Student: One helix of this target, a bacterial YlbF family regulator, carries an arginine that meets both a leucine and an aspartate of our nanobody.

The target is METTIEETAVMQKTRELCQAILDQPNMQSVQRRVKTFMGDEKARGQYDDVVSKGQALQQKQQMSVPLSGEEIADFEQHREALLQNPVAREFMDAQEEMHSVQHTIQQYVTKTLELGRLPTEEDLNGGCCGGHSSCGCGH

The starting nanobody is EVQLVESGGGLVQAGESLRLSCAASGSSFSFLGMGWYRQPPGKQREGVAAILGQFTLPYAESVKGRFAISKANAKNTVYLQMNSLRPEDTAVYYCKVDTRYGDYWGQGTQVTVSS

Predicted structure:
Amino acid sequence: METTIEETAVMQKTRELCQAILDQPNMQSVQRRVKTFMGDEKARGQYDDVVSKGQALQQKQQMSVPLSGEEIADFEQHREALLQNPVAREFMDAQEEMHSVQHTIQQYVTKTLELGRLPTEEDLNGGCCGGHSSCGCGH
Amino acid sequence: EVQLVESGGGLVQAGESLRLSCAASGSSFSFLGMGWYRQPPGKQREGVAAILGQFTLPYAESVKGRFAISKANAKNTVYLQMNSLRPEDTAVYYCKVDTRYGDYWGQGTQVTVSS
């Protein structure tokens, strides 16, 4: 395995990539929205409650347990309240921004290894996420 | 602001498949949540499936294993793959997306499944 020597050069570029992520114009805004959320007890409580309720519903479906209309309505009510809280809404948007960056980076790495060359933008977009066919996506 | 266009509905035979698409326009943005709802003839609107960040929320019990929700962030599009369609799946299907700027509903697309 030649990974130690190659990882030294790769690790240098990886650190540069991480610094570039931090240097993006929007990253200060992302960090502020996360910090504001972490300091807001109400927003954190609402978020944690919706996550807990969602996980419980998912577990029931995985076990083929029927869901009651009451627990679905309760979840939907709490989810609506969460989405009306601007601190929580901004936090969830910041999470999606960070996840999108991570996903794009992983796509480049995965496609590079699959193709044995740098992917073009067409290579990254040719799949149309999820493998659907009508927009030019291959299955 | 945000405009949603559903497509992919129509008339099909029982056992066939359809794929619904919901394309968002108006800006580049992340979806905080996206879901498909349906309103069968003479009935109230009901949830079918949703993606909320890290969760794919419960599908309606009647569609479990037959319907799958997915998204294509690069195209601002959410999909509902509907397999093994049954006459009781006949409904107007609506997409709903939650964005940083608010919640939006599509205009609806008719799905009719004949036996």

Tutor: That arginine is target R79, numbering each chain sequentially rather than by an antibody scheme. All structures and outcomes here are model predictions, so experiments could disagree.

Student: The first design mutates CDR2 with L52N, L57I and P58N. Binder L52 lies against target F75 and R79, binder L57 against F75, and P58 against target Q61. What's the verdict?

Tutor: Much weaker predicted binding, with no reliable pose. Polar asparagine may suit the F75 surface poorly, but the three mutations can't be separated.

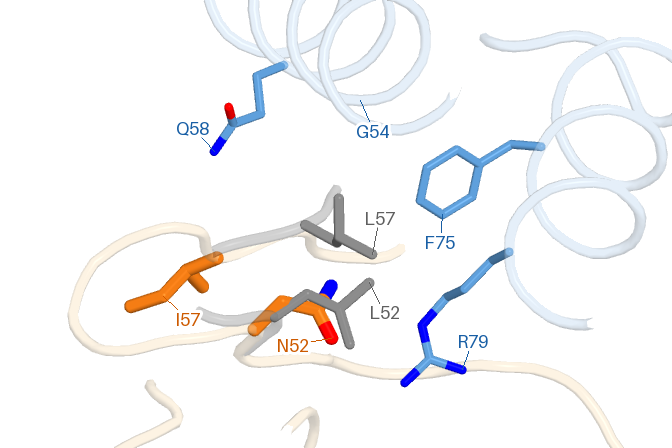
L57I and L52N overlaid on the parent's pose near target F75 and R79, with old side chains gray, new ones orange and target residues blue. Only one of the repeated predictions is pictured each time, with dashes for its possible hydrogen bonds; only those that persist from model to model count as bonds in the text.

Student: Does P58V alone, at that Q61 contact, damage the interface?

Tutor: No, predicted binding benefits, and this becomes the parent sequence. V58 makes a backbone hydrogen bond to target Q61, binder Y59 gains a hydrogen bond to target E76, and binder R100 settles against target E90. Removing proline's ring may let the loop adjust.

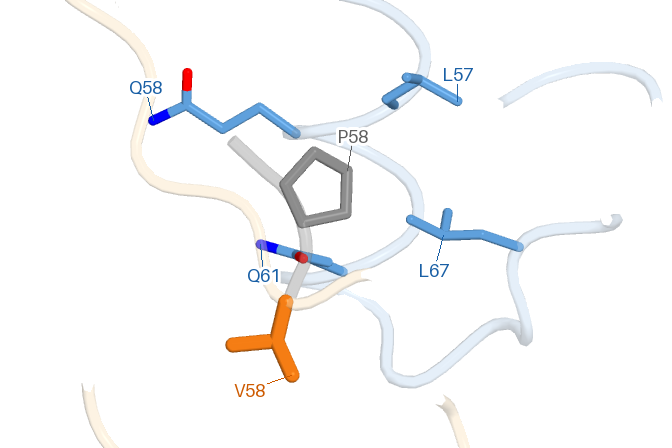
P58V beside target L57, Q58, Q61 and L67.

Student: If we make V58L at the residue now bonded to Q61, do we lose affinity?

Tutor: Yes, predicted affinity falls, so valine stays. The bond survives, but binder L57 loses target Q58 and binder E61 loses target P66, while other contacts form, including binder L32 with target L83. The longer side chain may nudge the loop.

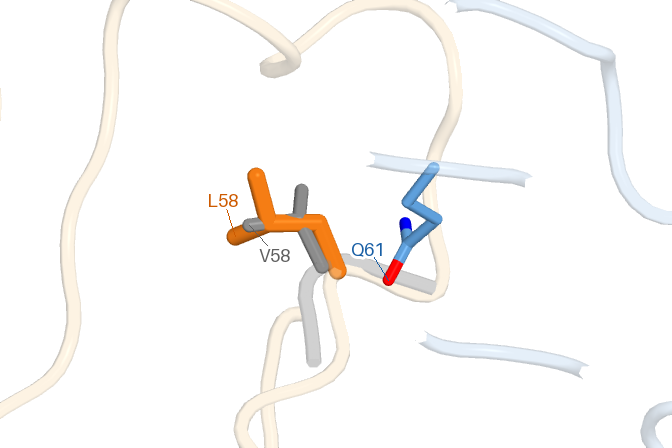
V58L with target Q61.

Student: Consider L57I, D98G and G102E. Binder L57 touches target L57, Q58, Q61 and F75. In CDR3, D98 forms a salt bridge with target R79 and touches L83, while G102 grazes target R89. Is the association less stable?

Tutor: Far less, by prediction, and no convincing complex emerges. Glycine cannot keep the salt bridge, which is one plausible cause.

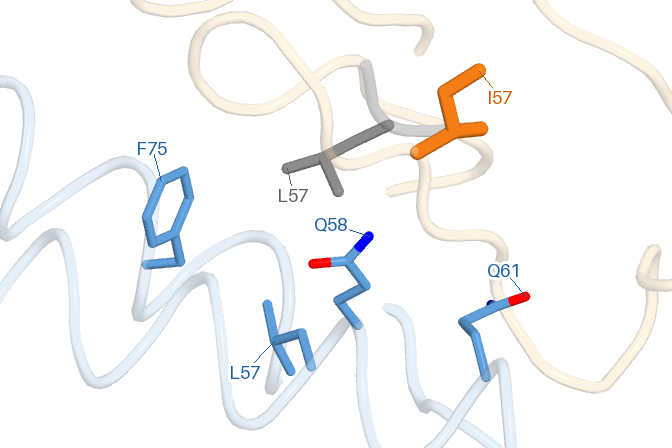
L57I among target L57, Q58, Q61 and F75.

Student: Would skipping Y59E, R100V and Y101H mean missing a better binder? Y59 contacts target I72 and E76, R100 pairs with target E90 and D93 despite nearby R33, and Y101 brushes target R89.

Tutor: No, predicted binding declines. E59 still touches I72 but puts negative charge beside E76, which also loses its hydrogen bond from binder Y37. V100 rests on R89 and D93 without salt bridges, and H101 still only brushes R89. Poorer charge matching probably contributes.

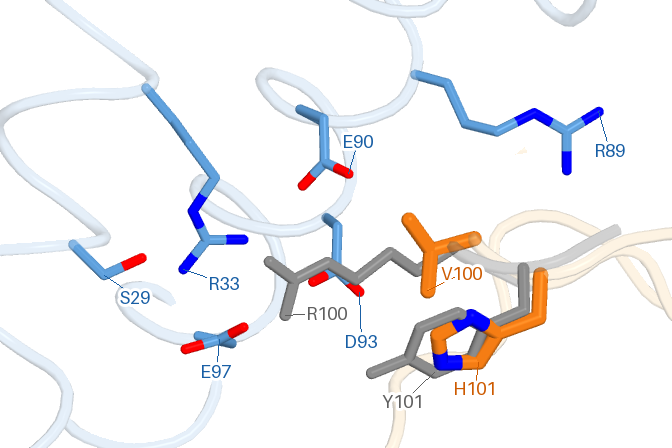
R100V and Y101H near target R33, R89, E90 and D93.

Student: Would F55S, D98N and R100V loosen the hold? F55 covers target V51, G54, Q55 and Q58, and the other two positions supply salt bridges.

Tutor: Yes, greatly, in the model, leaving no dependable pose. Losing an aromatic surface and two charges together may be too much.

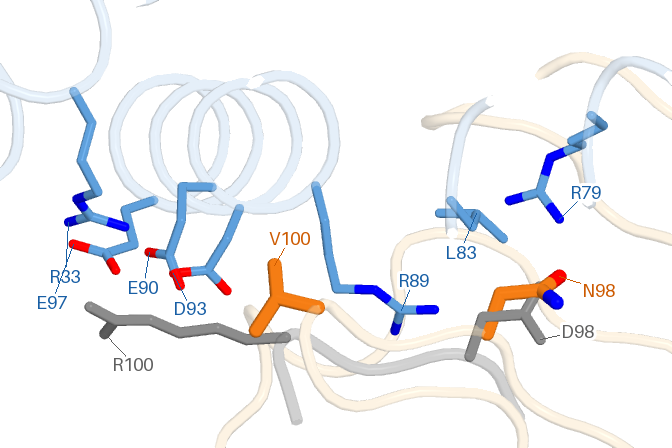
R100V and D98N overlaid on the parent's pose near target R79, E90 and D93.

Student: In CDR1, S30 touches target E96. How does S30P fare?

Tutor: No real change is predicted, and the parent sequence stays. Proline touches E96 too, suggesting that serine's hydroxyl contributes little.

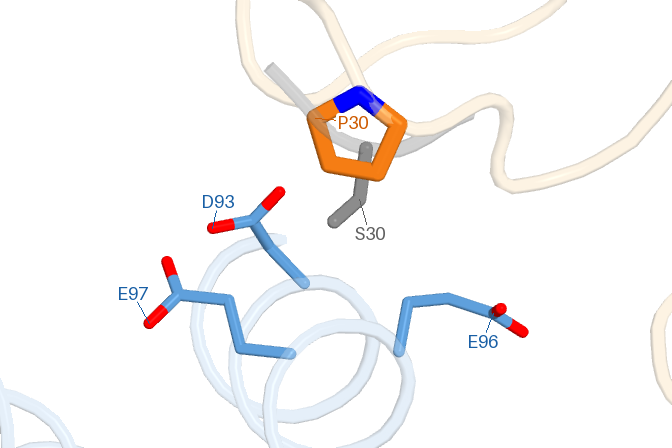
S30P near target D93, E96 and E97.

Student: Do Y59R, T99R and D103W harm the interface? Y59 bonds to target E76, T99 has a backbone hydrogen bond to target R89, and D103 forms a salt bridge with R89.

Tutor: Yes, predicted binding suffers badly, with no trustworthy placement. Adding positive charge near R89 while removing its acidic partner could be responsible.

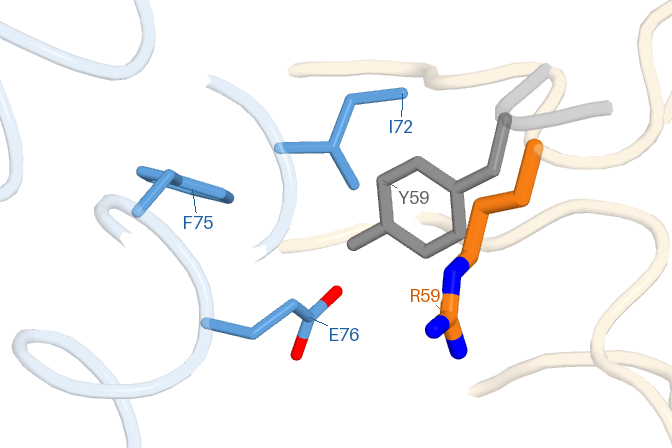
Y59R near target I72, F75 and E76.

Student: Do we lose affinity with V58Y, Y59L and R100W? The parent's residues bond to target Q61, E76 and the E90–D93 pair, respectively.

Tutor: Yes, predicted affinity drops sharply, and the pose is uncertain. Leucine lacks tyrosine's hydroxyl, tryptophan lacks arginine's charge, and two new rings need room. Any of these might matter.

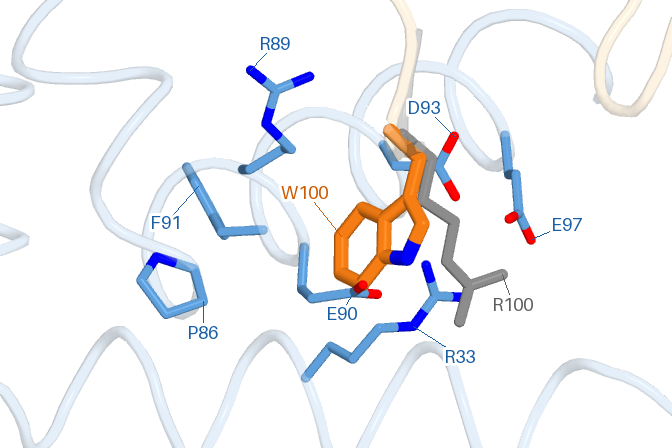
R100W overlaid on the parent's pose near target R33, R89, E90 and D93.

Student: T56 has a backbone hydrogen bond to target Q61. Does T56Y destabilize the association?

Tutor: Yes, the modelled complex is less stable. The bond remains, but binder L32 trades its backbone bond to target R79 for contact with L83 and R89. Binder E61 loses target P66, and R100 packs less against target E90. Nothing local explains the decline.

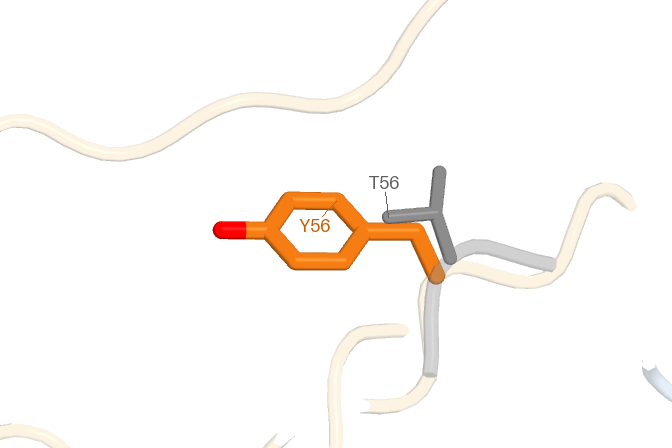
T56Y, with no target residue close enough to draw.

Student: Would leaving out S30R, L52F and T56I cost us a better binder? The old residues meet target E96, the F75–R79 pair and Q61, respectively.

Tutor: Yes, predicted binding improves, and all three enter the parent sequence. R30 forms salt bridges with target D93 and E97. F52 keeps F75 and R79 and reaches target V50 and M92, while I56 retains the backbone bond. Matching an acidic patch and covering more hydrophobic surface probably help, though no mutation earns individual credit.

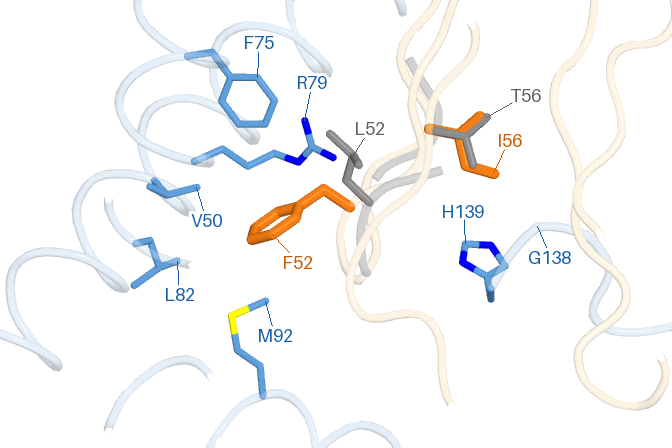
L52F and T56I, with target V50, F75, R79, L82 and M92.

Student: Would R30P, R100D and D103H loosen the hold? R30 pairs with target D93 and E97, R100 with E90 and D93, and D103 with R89.

Tutor: Yes, the predicted hold is far weaker, with no credible pose. Proline was tolerated in place of serine earlier, but here it displaces salt bridges, while D100 would face other acids. The combined charge changes are the likely problem.

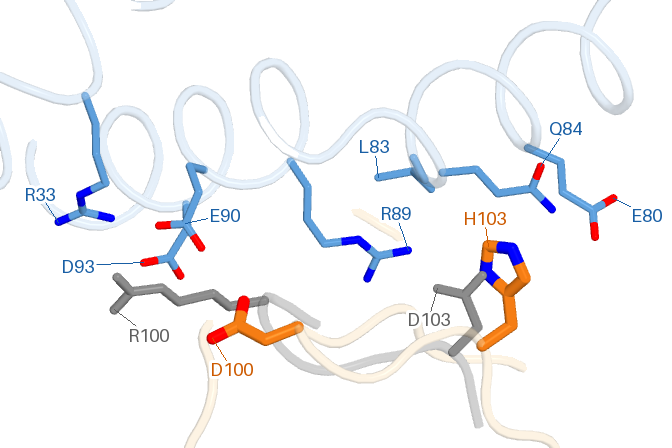
R100D and D103H overlaid on the parent's pose near target R89, E90 and D93.

Student: What's the verdict on L32K, D98F and T99Q? L32 nestles against target L83, M92 and D93, D98 pairs with target R79, and T99 bonds to target R89.

Tutor: Much weaker binding is predicted, and the model cannot place the nanobody reliably. Lysine would bring charge to a partly hydrophobic patch, and phenylalanine cannot pair with R79's charge. Either could contribute.

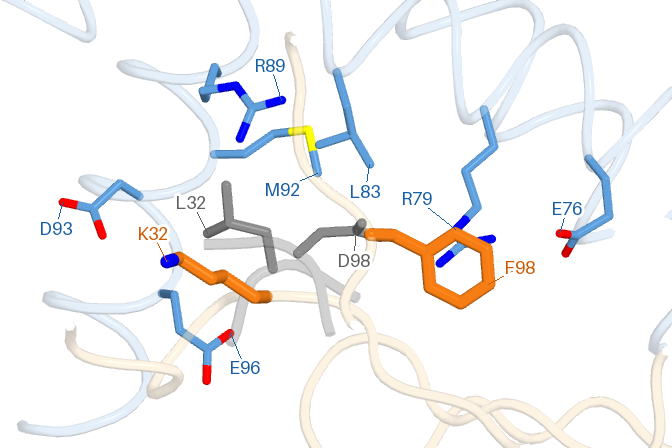
L32K and D98F overlaid on the parent's pose near target R79, L83, M92 and D93.

Student: Do L32P, L57I and V58L damage the interface? L32 sits on that same patch, binder L57 touches target L57, Q58 and F75, and V58 bonds to target Q61.

Tutor: Yes, predicted binding suffers severely, without a settled pose. Proline may distort CDR1. Every design containing L57I has fared very poorly, but that mutation never appears alone.

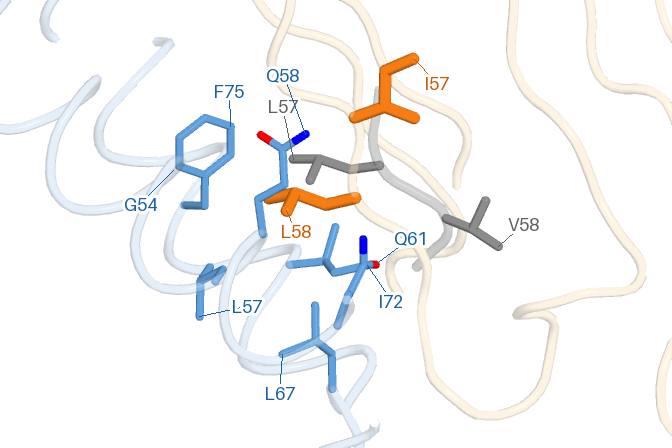
V58L and L57I near target L57, Q58, Q61 and F75.

Student: Do we lose affinity with G53L, V58L and D98E? G53 has no consistent contact, V58 bonds to target Q61, and D98 meets target R79 and L83.

Tutor: No, predicted affinity rises, and all three are kept. The pose shifts, with L53 against target Y47 and M92, and L58 against target L57, Q58 and F75. E98 preserves the salt bridge. Binder F52 exchanges target F75 and M92 for L82 and L83, and binder Q54 reaches target E96. V58L was unfavorable alone, so its value seems to depend on the surrounding residues and pose.

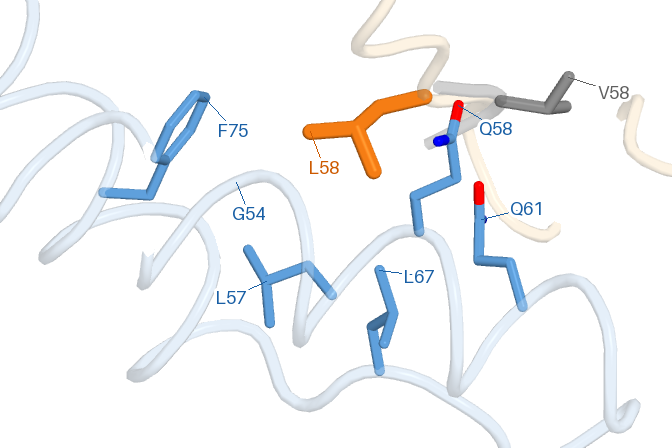
V58L among target G54, L57, Q58, Q61, L67 and F75.

Student: Which design is best overall?

Tutor: That last one, predicted to bind far better than the start, with a confidently modelled interface. It carries S30R, L52F, G53L, T56I, P58L and D98E.

Its sequence is EVQLVESGGGLVQAGESLRLSCAASGSSFRFLGMGWYRQPPGKQREGVAAIFLQFILLYAESVKGRFAISKANAKNTVYLQMNSLRPEDTAVYYCKVETRYGDYWGQGTQVTVSS

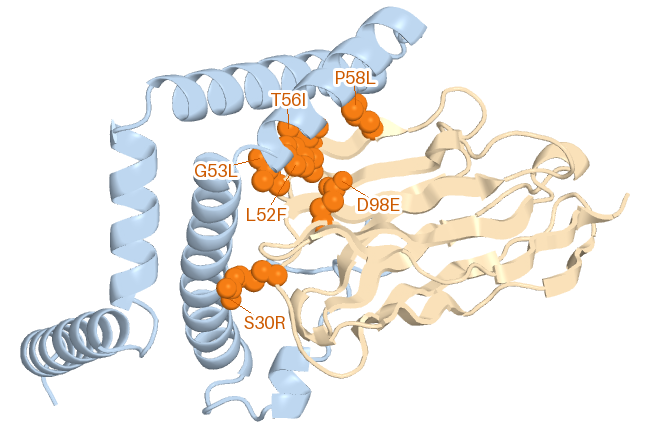
The final complex, with the target pale blue, the binder pale orange and side chains differing from the start as orange spheres.

Student: So what does this target want?

Tutor: The predictions favor hydrophobic side chains at binder positions 32, 52, 53, 55 and 58, covering target Y47, V50, V51, L57, F75, L82, L83 and M92. They also favor matched charges: binder R30 for target D93 and E97, R100 for target E90, an acid at 98 for target R79, and D103 for target R89. Backbone hydrogen bonds from CDR2 to target Q58 and Q61, and from CDR3 to R89, complete the interface.

They disfavor tyrosine at binder 56, and leucine at 58 as a lone replacement for valine. Designs that strip salt bridges, place acids beside acids or make hydrophobic contacts polar also fare poorly, though that evidence comes from combined mutations.